# Tuning an antibody Fv against a DUF4160 domain-containing protein

The target, a DUF4160 domain-containing protein from Flavobacteriia: MPKIAIYKFLTFFIFAYDALNEPPHLHIVKEKGNRQRSAKIWLETFKVAEKGTLNEKELNQAISLIKKNQIILIDSFNKVKNGQKITTIKLK

The starting Fv, heavy and light variable domains: VH: EVQLLESGGGLEQPGGSLRLSCVVSGFTYDNGVSNWVRQAPGKGLEWVAIIDVDFGIKYHADSVKGRFTISRDDSKNTLFLQMNNLRAEDTAVYYCTTGDSSYGYIEFDFWGQGTLVTVSS VL: DIVMTQSPLSLPVSPGEPASISCRSTQSAKRGDNNFLDWYLQKPGQSPQLLIYLASNRFSGVPDRFSGSGSGTYFTLKISRVEAEDFGVYYCVQGSQVPPTFGQGTKLEIK

Modelled complex:
Amino acid sequence: MPKIAIYKFLTFFIFAYDALNEPPHLHIVKEKGNRQRSAKIWLETFKVAEKGTLNEKELNQAISLIKKNQIILIDSFNKVKNGQKITTIKLK
Amino acid sequence: EVQLLESGGGLEQPGGSLRLSCVVSGFTYDNGVSNWVRQAPGKGLEWVAIIDVDFGIKYHADSVKGRFTISRDDSKNTLFLQMNNLRAEDTAVYYCTTGDSSYGYIEFDFWGQGTLVTVSS
Amino acid sequence: DIVMTQSPLSLPVSPGEPASISCRSTQSAKRGDNNFLDWYLQKPGQSPQLLIYLASNRFSGVPDRFSGSGSGTYFTLKISRVEAEDFGVYYCVQGSQVPPTFGQGTKLEIK
């Protein structure tokens, strides 16, 4: 389940093979922890499919970061979908 | 060097419970996953469950859903399989495995030696 | 679930001879440009070990006498010259979909 981007305490990743049959999206967690529910945001529409453990401020920050970096995040999603190894992006 | 050491196998009755443990050392993948894979005596391999090392997202095979739960303790680098409502068909050697998910698929790169679970009346 | 079928189920071979094992899937193991099919060897009394990943790539430490090929629904593992340490059961595994599924195994045994 590759981590495709990080920003401070936010980690953006793709998980599960069933997710790879969907339109471009990301899962987001706010802290390292193997028991957290992730947020899910669509990369093309910016709609929130799942909030996970993120509050509204954290969700809005994640959406803002996705909007600023949409092209490279979709490119990274497609690389993972095609079985390519990726390097985690540090967002700003 | 990656090492995986399973424990907790044994003899149990149908309907009983067991908890398997796997201590992992030397595993350093940034996008690591851990799995349980089982092998019934004289038979082939069957995937049981997966957990993401960093985020704890879990998937279970349909044959064990609702009965088995994969989990992980980050502080001890230990993988668990809680096995409830055991059946005779759960009799197998249980392997823990670790692998890299950077390619977006499941790889079983490193395997433990296995622990035997026997379910019989 | 994708069903993986191996052939042959038993392959008697003398050391020094070539060996070839096939694996067929009920659905394509290809996702995007890559084939998510791996090969494992389980030696007698041992746990499985990874040989080939993504259909054709040798895992670290695997001798070059092992080669994988194929695409889509049909894959082949070849051993150019079988060595004594190569005997055991070979499994193909698809990872293109959850659950990952194993072939039933091919036993490579001394003729």

The site spanned the target's N-terminal Met1, Pro2 and Lys3, a strand surface around Phe13, the loop carrying Phe15 and Tyr17, and the stretch around Asn82 and Lys85. The heavy chain covered the N-terminus, the phenylalanines and Lys85, the light chain reached Asn82, and both met Tyr17.

Every structure and binding outcome here was computed rather than measured. Numbering is sequential along each chain, and residues not marked heavy or light are the target's. Each variant was built on and compared with the reference, the best design up to that point.

## 1. Heavy N31D, F55D and G104W

For the binder carrying heavy N31D (CDR-H1), F55D (CDR-H2) and G104W (CDR-H3), predicted association was strongly disfavored. Heavy Asn31 had hydrogen-bonded to the target's Lys3 backbone, heavy Phe55 had rested against Lys3, Thr11 and Val29, and heavy Gly104 had grazed Pro2, Tyr17 and Val80. The variant could not be placed reliably. Burying charge or crowding the glycine's space could each be costly, but the substitutions were not separated.

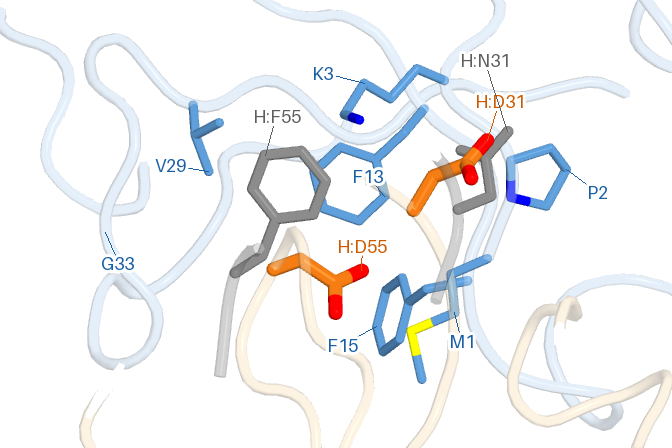
Heavy F55D and N31D laid onto the earlier pose near Pro2, Lys3 and Val29, with old side chains gray, new ones orange and target residues blue. Each close-up shows one of several predicted models, with close polar atoms joined by dashes; the text counts only contacts that most of the models share.

## 2. Light D33T

With light D33T in CDR-L1, the binder was predicted to bind about as tightly. Aspartate and threonine both just brushed the target's Asn82, suggesting that the charge mattered little at this edge. The reference stayed.

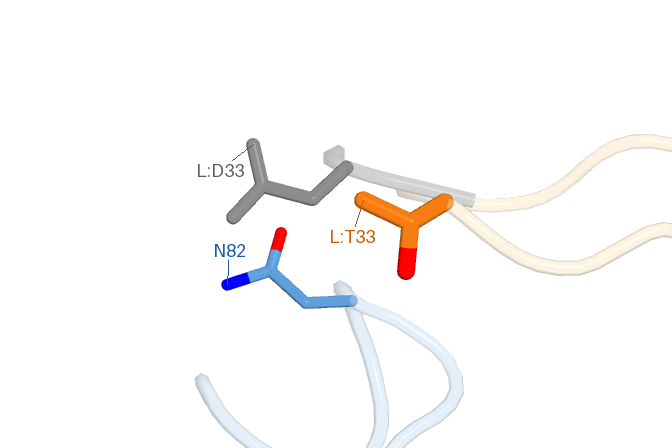
Light D33T beside target Asn82.

## 3. Heavy N31R and S101T

The variant with heavy N31R and S101T (CDR-H3) showed a predicted loss of affinity. Heavy Asn31 and Ser101 had hydrogen-bonded to the target backbone at Lys3 and Met1, respectively. Larger side chains may have disturbed these close contacts, though the new pose was too uncertain to tell.

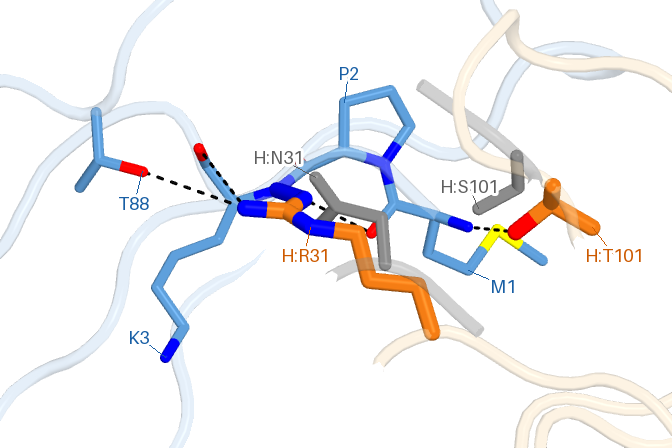
Heavy N31R and S101T with target Met1, Pro2, Lys3 and Thr88.

## 4. Heavy S102F

Introducing heavy S102F into CDR-H3 impaired predicted binding. The serine had lain against the target's Lys85, and no dependable pose emerged with phenylalanine. The ring was plausibly too large for that spot.

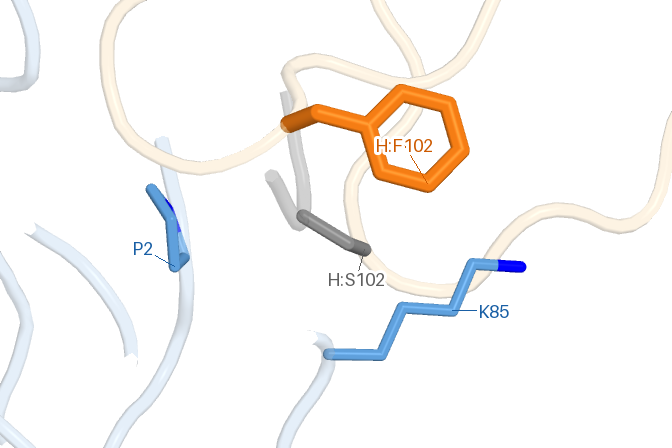
Heavy S102F near target Pro2 and Lys85.

## 5. Heavy E107K and light N34V

The combined effect of heavy E107K (CDR-H3) and light N34V (CDR-L1) was computed to be favorable. Light Val34 replaced a hydrogen bond to the target's Asn82 backbone with packing against that residue. Heavy position 107 made no lasting target contact before or after, so any benefit from its charge reversal was presumably indirect. Heavy Asp30 gained a hydrogen bond to Thr88, while heavy Ile106 lost its backbone bond to Tyr17. Both substitutions entered the reference.

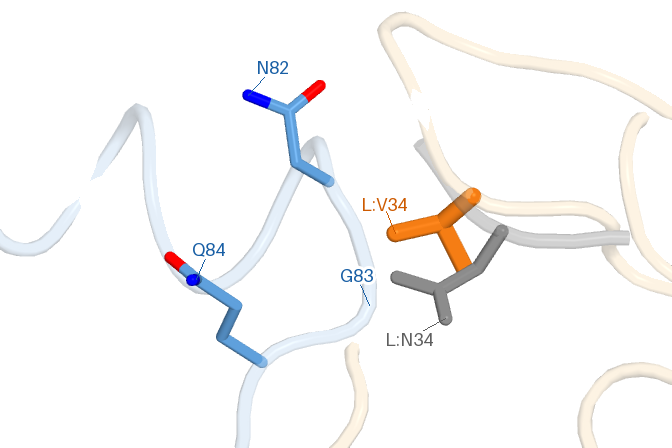
Light N34V beside target Asn82, Gly83 and Gln84.

## 6. Heavy D54P and light V34L

For the binder carrying heavy D54P (CDR-H2) and light V34L, modelled association was far less favorable. Heavy Asp54 had formed salt bridges with the target's Lys3 and Lys32, which proline cannot do, and leucine added bulk where light Val34 had met Asn82. Losing the charge pairing is a reasonable suspect, but there was no trustworthy pose to check.

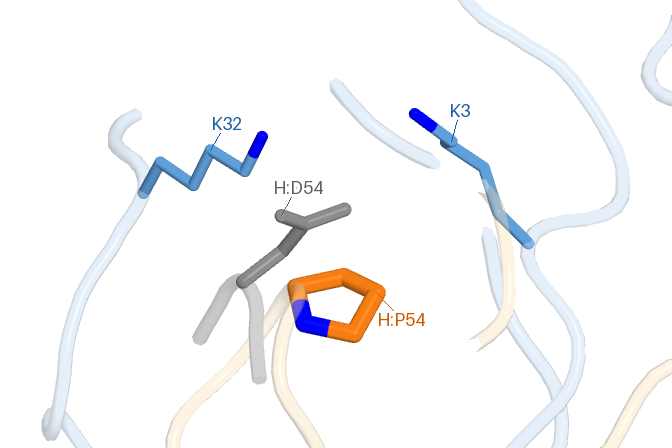
Heavy D54P near target Lys3 and Lys32.

## 7. Heavy I57L and I106P

With heavy I57L (CDR-H2) and I106P (CDR-H3), the binder was expected to bind less tightly. Heavy Ile57 had touched both Phe13 and Phe15 of the target, whereas leucine reached only Phe13. Heavy Pro106 kept the packing against Tyr17, and the bond from heavy Asp30 to Thr88 disappeared. Isoleucine's branching may fit the aromatic pair better, although proline could also have strained its loop.

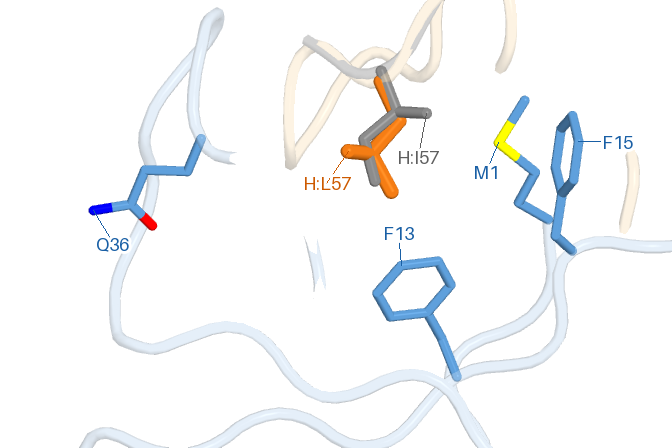
Heavy I57L with target Met1, Phe13 and Phe15.

## 8. Heavy S102I

Heavy S102I gave a predicted drop in affinity. Isoleucine still lay against the target's Lys85, but heavy Asp100 lost its salt bridge to that lysine and heavy Asp30 its bond to Thr88. Backbone hydrogen bonds to Tyr17 from heavy Ile106 and light Gly95 did not compensate. Together with the phenylalanine result, this suggested that bulky hydrophobic groups fit poorly beside Lys85.

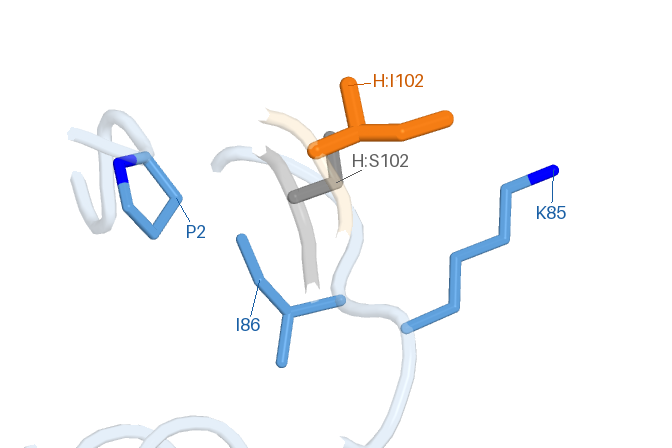
Heavy S102I with target Pro2, Lys85 and Ile86.

## 9. Heavy D52E

Introducing heavy D52E into CDR-H2 had no clear effect on predicted binding. Aspartate had sat against the target's Met1, while the longer glutamate only skimmed Lys3, and heavy Asp30 lost its bond to Thr88. Neither lost contact seemed essential. The reference was unchanged.

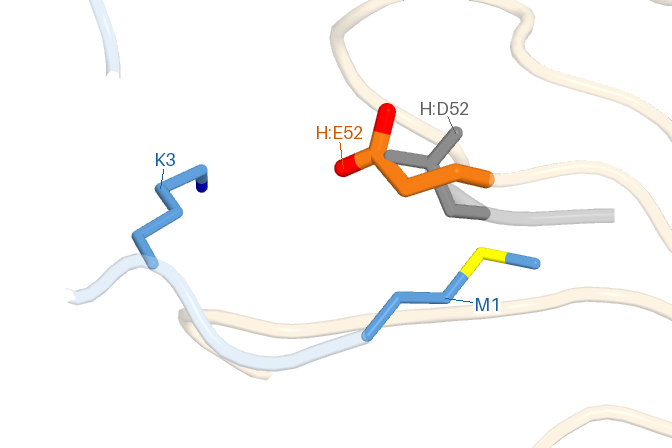
Heavy D52E near target Met1 and Lys3.

## 10. Heavy S34M, heavy F55L and light D33T

Together, heavy S34M (CDR-H1), heavy F55L and light D33T were favorable for predicted binding. Heavy Leu55 kept the phenylalanine's contacts with the target's Lys3 and Phe13 but gave up Thr11 and Val29. Heavy position 34 stayed off the target, and light Thr33 made a glancing contact with Asn82.

Heavy Asp30 lost Thr88, but backbone hydrogen bonds appeared from heavy Ser102 to Ile86 and from heavy Ile106 and light Gly95 to Tyr17. The smaller leucine may have let the loops settle closer. Light D33T had been neutral alone, which pointed toward the heavy substitutions without singling out either. All three were carried forward.

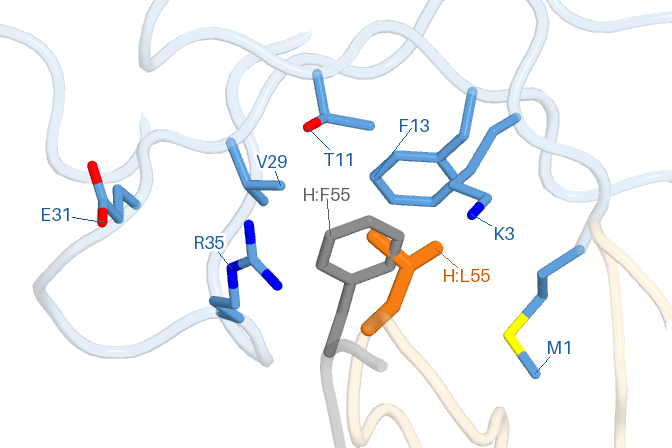
Heavy F55L among target Lys3, Thr11, Phe13 and Val29.

## 11. Heavy N31R

For the binder carrying heavy N31R alone, predicted association was disfavored. The asparagine had nestled against the target's Pro2 and Lys3 and hydrogen-bonded to the Lys3 backbone. Arginine held no stable contact, and heavy Asp30 lost its backbone bond to Lys3 too. A long, positive side chain seemed a poor match for this snug position beside a lysine.

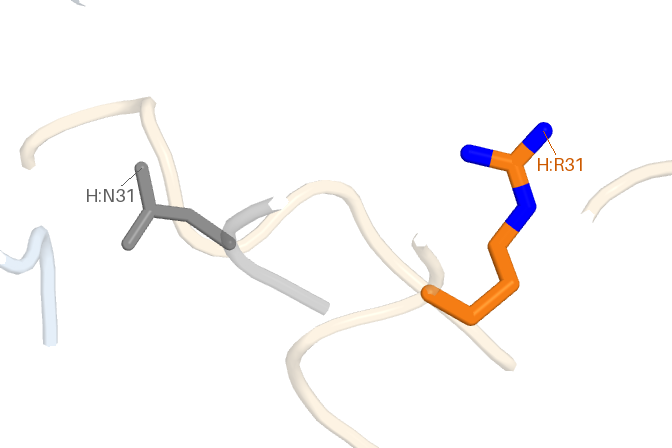
Heavy N31R, with the old binder laid onto the new pose and no target residue near enough to draw.

## 12. Heavy D52S and L55R

With heavy D52S and L55R, the binder was modelled to bind far less tightly. Heavy Asp52 had touched the target's Met1, and heavy Leu55 its Lys3 and Phe13, but neither replacement engaged the target consistently. Heavy Ile50 picked up Met1, while light Gly95 lost its bond to Tyr17. Removing an acid and adding a base near Lys3 probably made for poor electrostatics, on top of the lost hydrophobic packing.

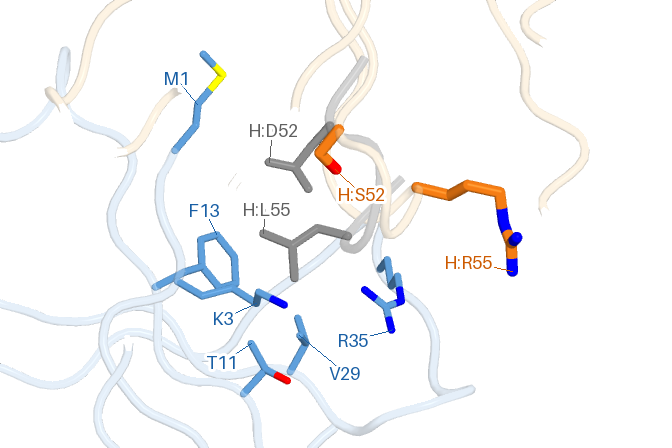
Heavy L55R and D52S with target Met1, Lys3 and Phe13.

## 13. Heavy D52Y and S101L

The variant with heavy D52Y and S101L came out about level in predicted affinity. Heavy Tyr52 kept contact with the target's Met1 and added a hydrogen bond to its backbone. Heavy Leu101 pressed against Met1 and Pro2, which serine had only skimmed, and heavy Asp30 and Asn31 bonded to Thr88.

However, packing was lost between heavy Leu55 and Lys3, heavy Tyr59 and Phe15, and light Val34 and Asn82. Gains and losses apparently cancelled, and neither substitution was kept.

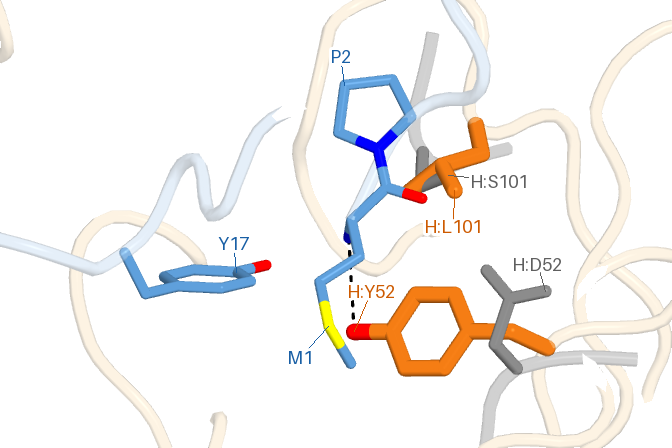
Heavy S101L and D52Y with target Met1, Pro2 and Tyr17.

## 14. Light V34N

Introducing light V34N improved predicted binding. Where valine had merely leaned on the target's Asn82, the restored asparagine hydrogen-bonded to its backbone, and light Thr33 added a backbone bond to the same residue. Heavy Tyr59 lost Phe15 and light Gly95 lost Tyr17, yet this became the reference.

An amide can satisfy an exposed backbone group as valine cannot, which likely explains the preference. It also suggested that heavy E107K had driven the gain in variant 5, although the backgrounds differed.

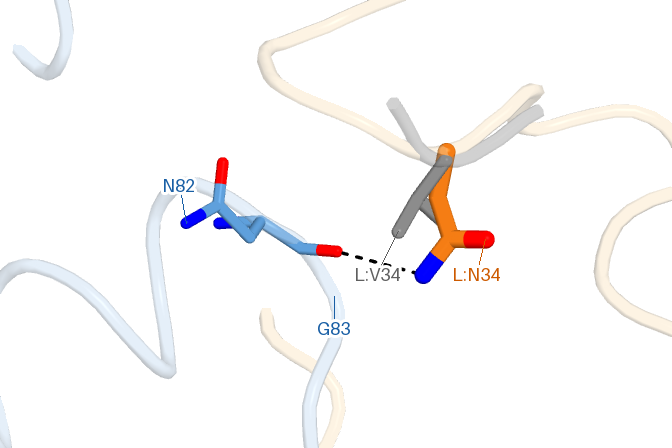
Light V34N beside target Asn82 and Gly83.

## 15. Heavy D30R and L55W

The effect of heavy D30R (CDR-H1) with L55W was computed to be strongly unfavorable. Heavy Asp30's backbone bond to the target's Lys3 vanished, and arginine found no regular partner. Heavy Trp55 kept Lys3 but traded Met1 and Phe13 for Thr11, Glu31 and Lys32.

Despite some new packing elsewhere, heavy Asn31 and Asp54 stopped packing against Lys3, and light Arg31 lost its bond to the Val80 backbone. Either the added positive charge or the large ring could have unsettled the fit.

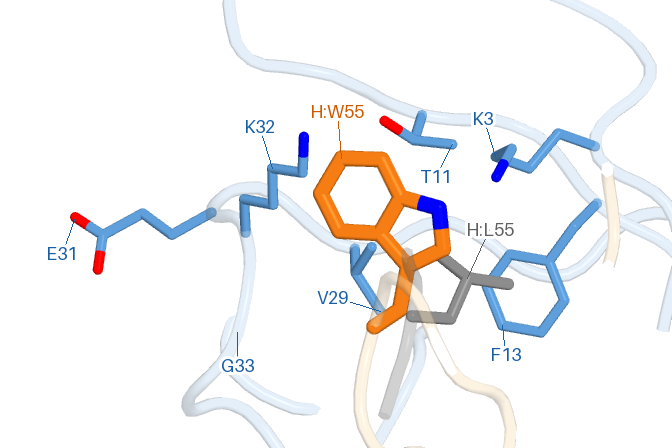
Heavy L55W among target Lys3, Thr11, Phe13, Glu31 and Lys32.

## 16. Heavy N31W

For the binder carrying heavy N31W, predicted association was heavily disfavored. Tryptophan spread over the target's Met1, Pro2, Lys3, Ile86 and Thr88, but lacked asparagine's hydrogen bond to the Lys3 backbone. Heavy Asp30 lost its bond to Lys3, heavy Ser102 to Ile86 and light Arg31 to Val80, while heavy Asp52 gained one to Met1. The ring probably acted as a wedge, adding surface at the expense of backbone hydrogen bonds.

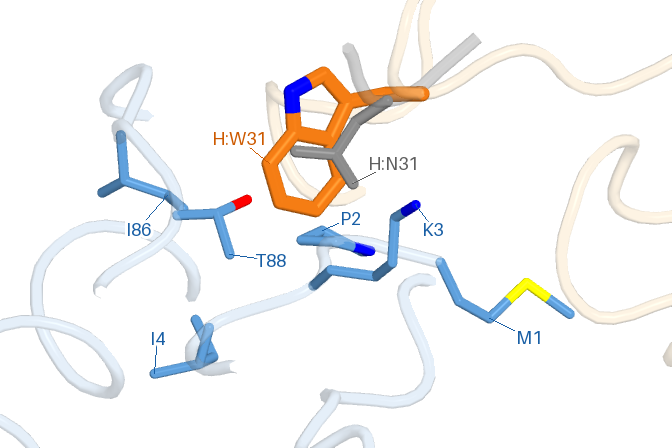
Heavy N31W with target Met1, Pro2, Lys3, Ile86 and Thr88.

## 17. Heavy D54P, heavy I106M and light T33N

With heavy D54P, heavy I106M and light T33N, the binder was predicted to bind less tightly. Heavy Pro54 still touched the target's Lys3 and made a backbone bond to Arg35, but the salt bridge was gone. Heavy Asp30 swapped its backbone bond to Lys3 for a salt bridge. Heavy Met106 kept the Tyr17 packing and added a backbone bond, and light Asn33 retained the Asn82 bond. Proline, also present in variant 6, was the likeliest cause, though it was never tested alone.

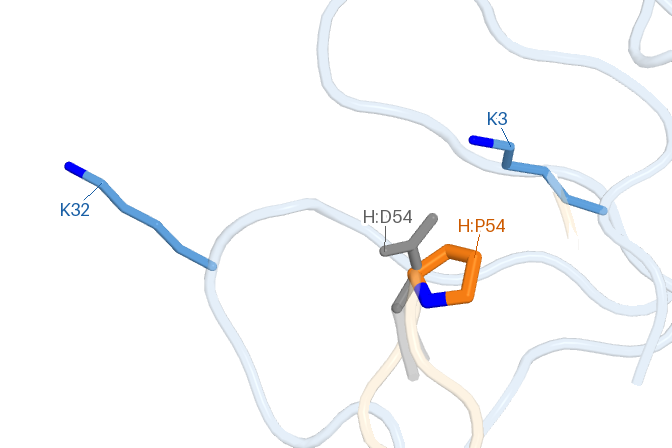
Heavy D54P with target Lys3 and Lys32.

## The best design and what the target wants

Variant 14 was the best overall, with a confidently modelled interface and much better predicted binding than the start. It carried heavy S34M, F55L and E107K plus light D33T.

Its sequence: VH: EVQLLESGGGLEQPGGSLRLSCVVSGFTYDNGVMNWVRQAPGKGLEWVAIIDVDLGIKYHADSVKGRFTISRDDSKNTLFLQMNNLRAEDTAVYYCTTGDSSYGYIKFDFWGQGTLVTVSS VL: DIVMTQSPLSLPVSPGEPASISCRSTQSAKRGTNNFLDWYLQKPGQSPQLLIYLASNRFSGVPDRFSGSGSGTYFTLKISRVEAEDFGVYYCVQGSQVPPTFGQGTKLEIK

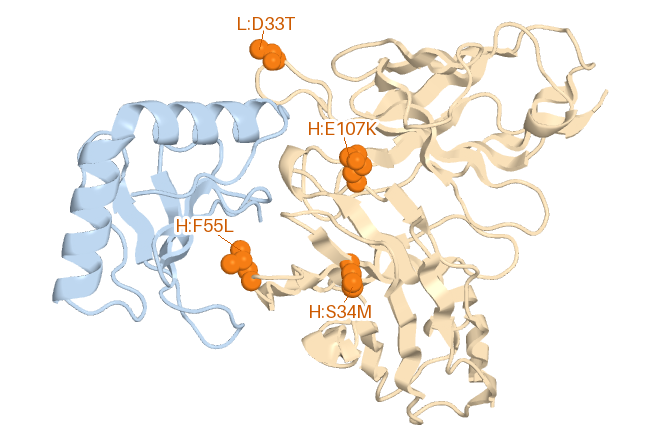
The final complex, with the target pale blue, the binder pale orange and side chains that differ from the start as orange spheres.

The predictions favor a close, polar fit around the target's Lys3, with the heavy Asp30 backbone and a compact amide at heavy 31 supplying hydrogen bonds, and heavy Asp54 a salt bridge. Beside these, they favor medium-sized hydrophobic residues, heavy Leu55 and Ile57, over Met1, Phe13 and Phe15, with heavy Ile106 and light Val98 against Tyr17.

Across the site, they favor a small serine at heavy 102, leaving heavy Asp100 paired with Lys85, and asparagine at light 34, joining light Arg31 and Thr33 in bonding to the backbone from Val80 to Asn82. Heavy 52 appeared more forgiving. Heavy Met34 and Lys107 are worth keeping, although contacts did not explain their role.

The models argue against arginine or tryptophan at heavy 31 and bulky hydrophobic groups at heavy 102. Less certainly, since these came only in combinations, they discourage arginine at heavy 30, proline at heavy 54, and charge or tryptophan at heavy 55.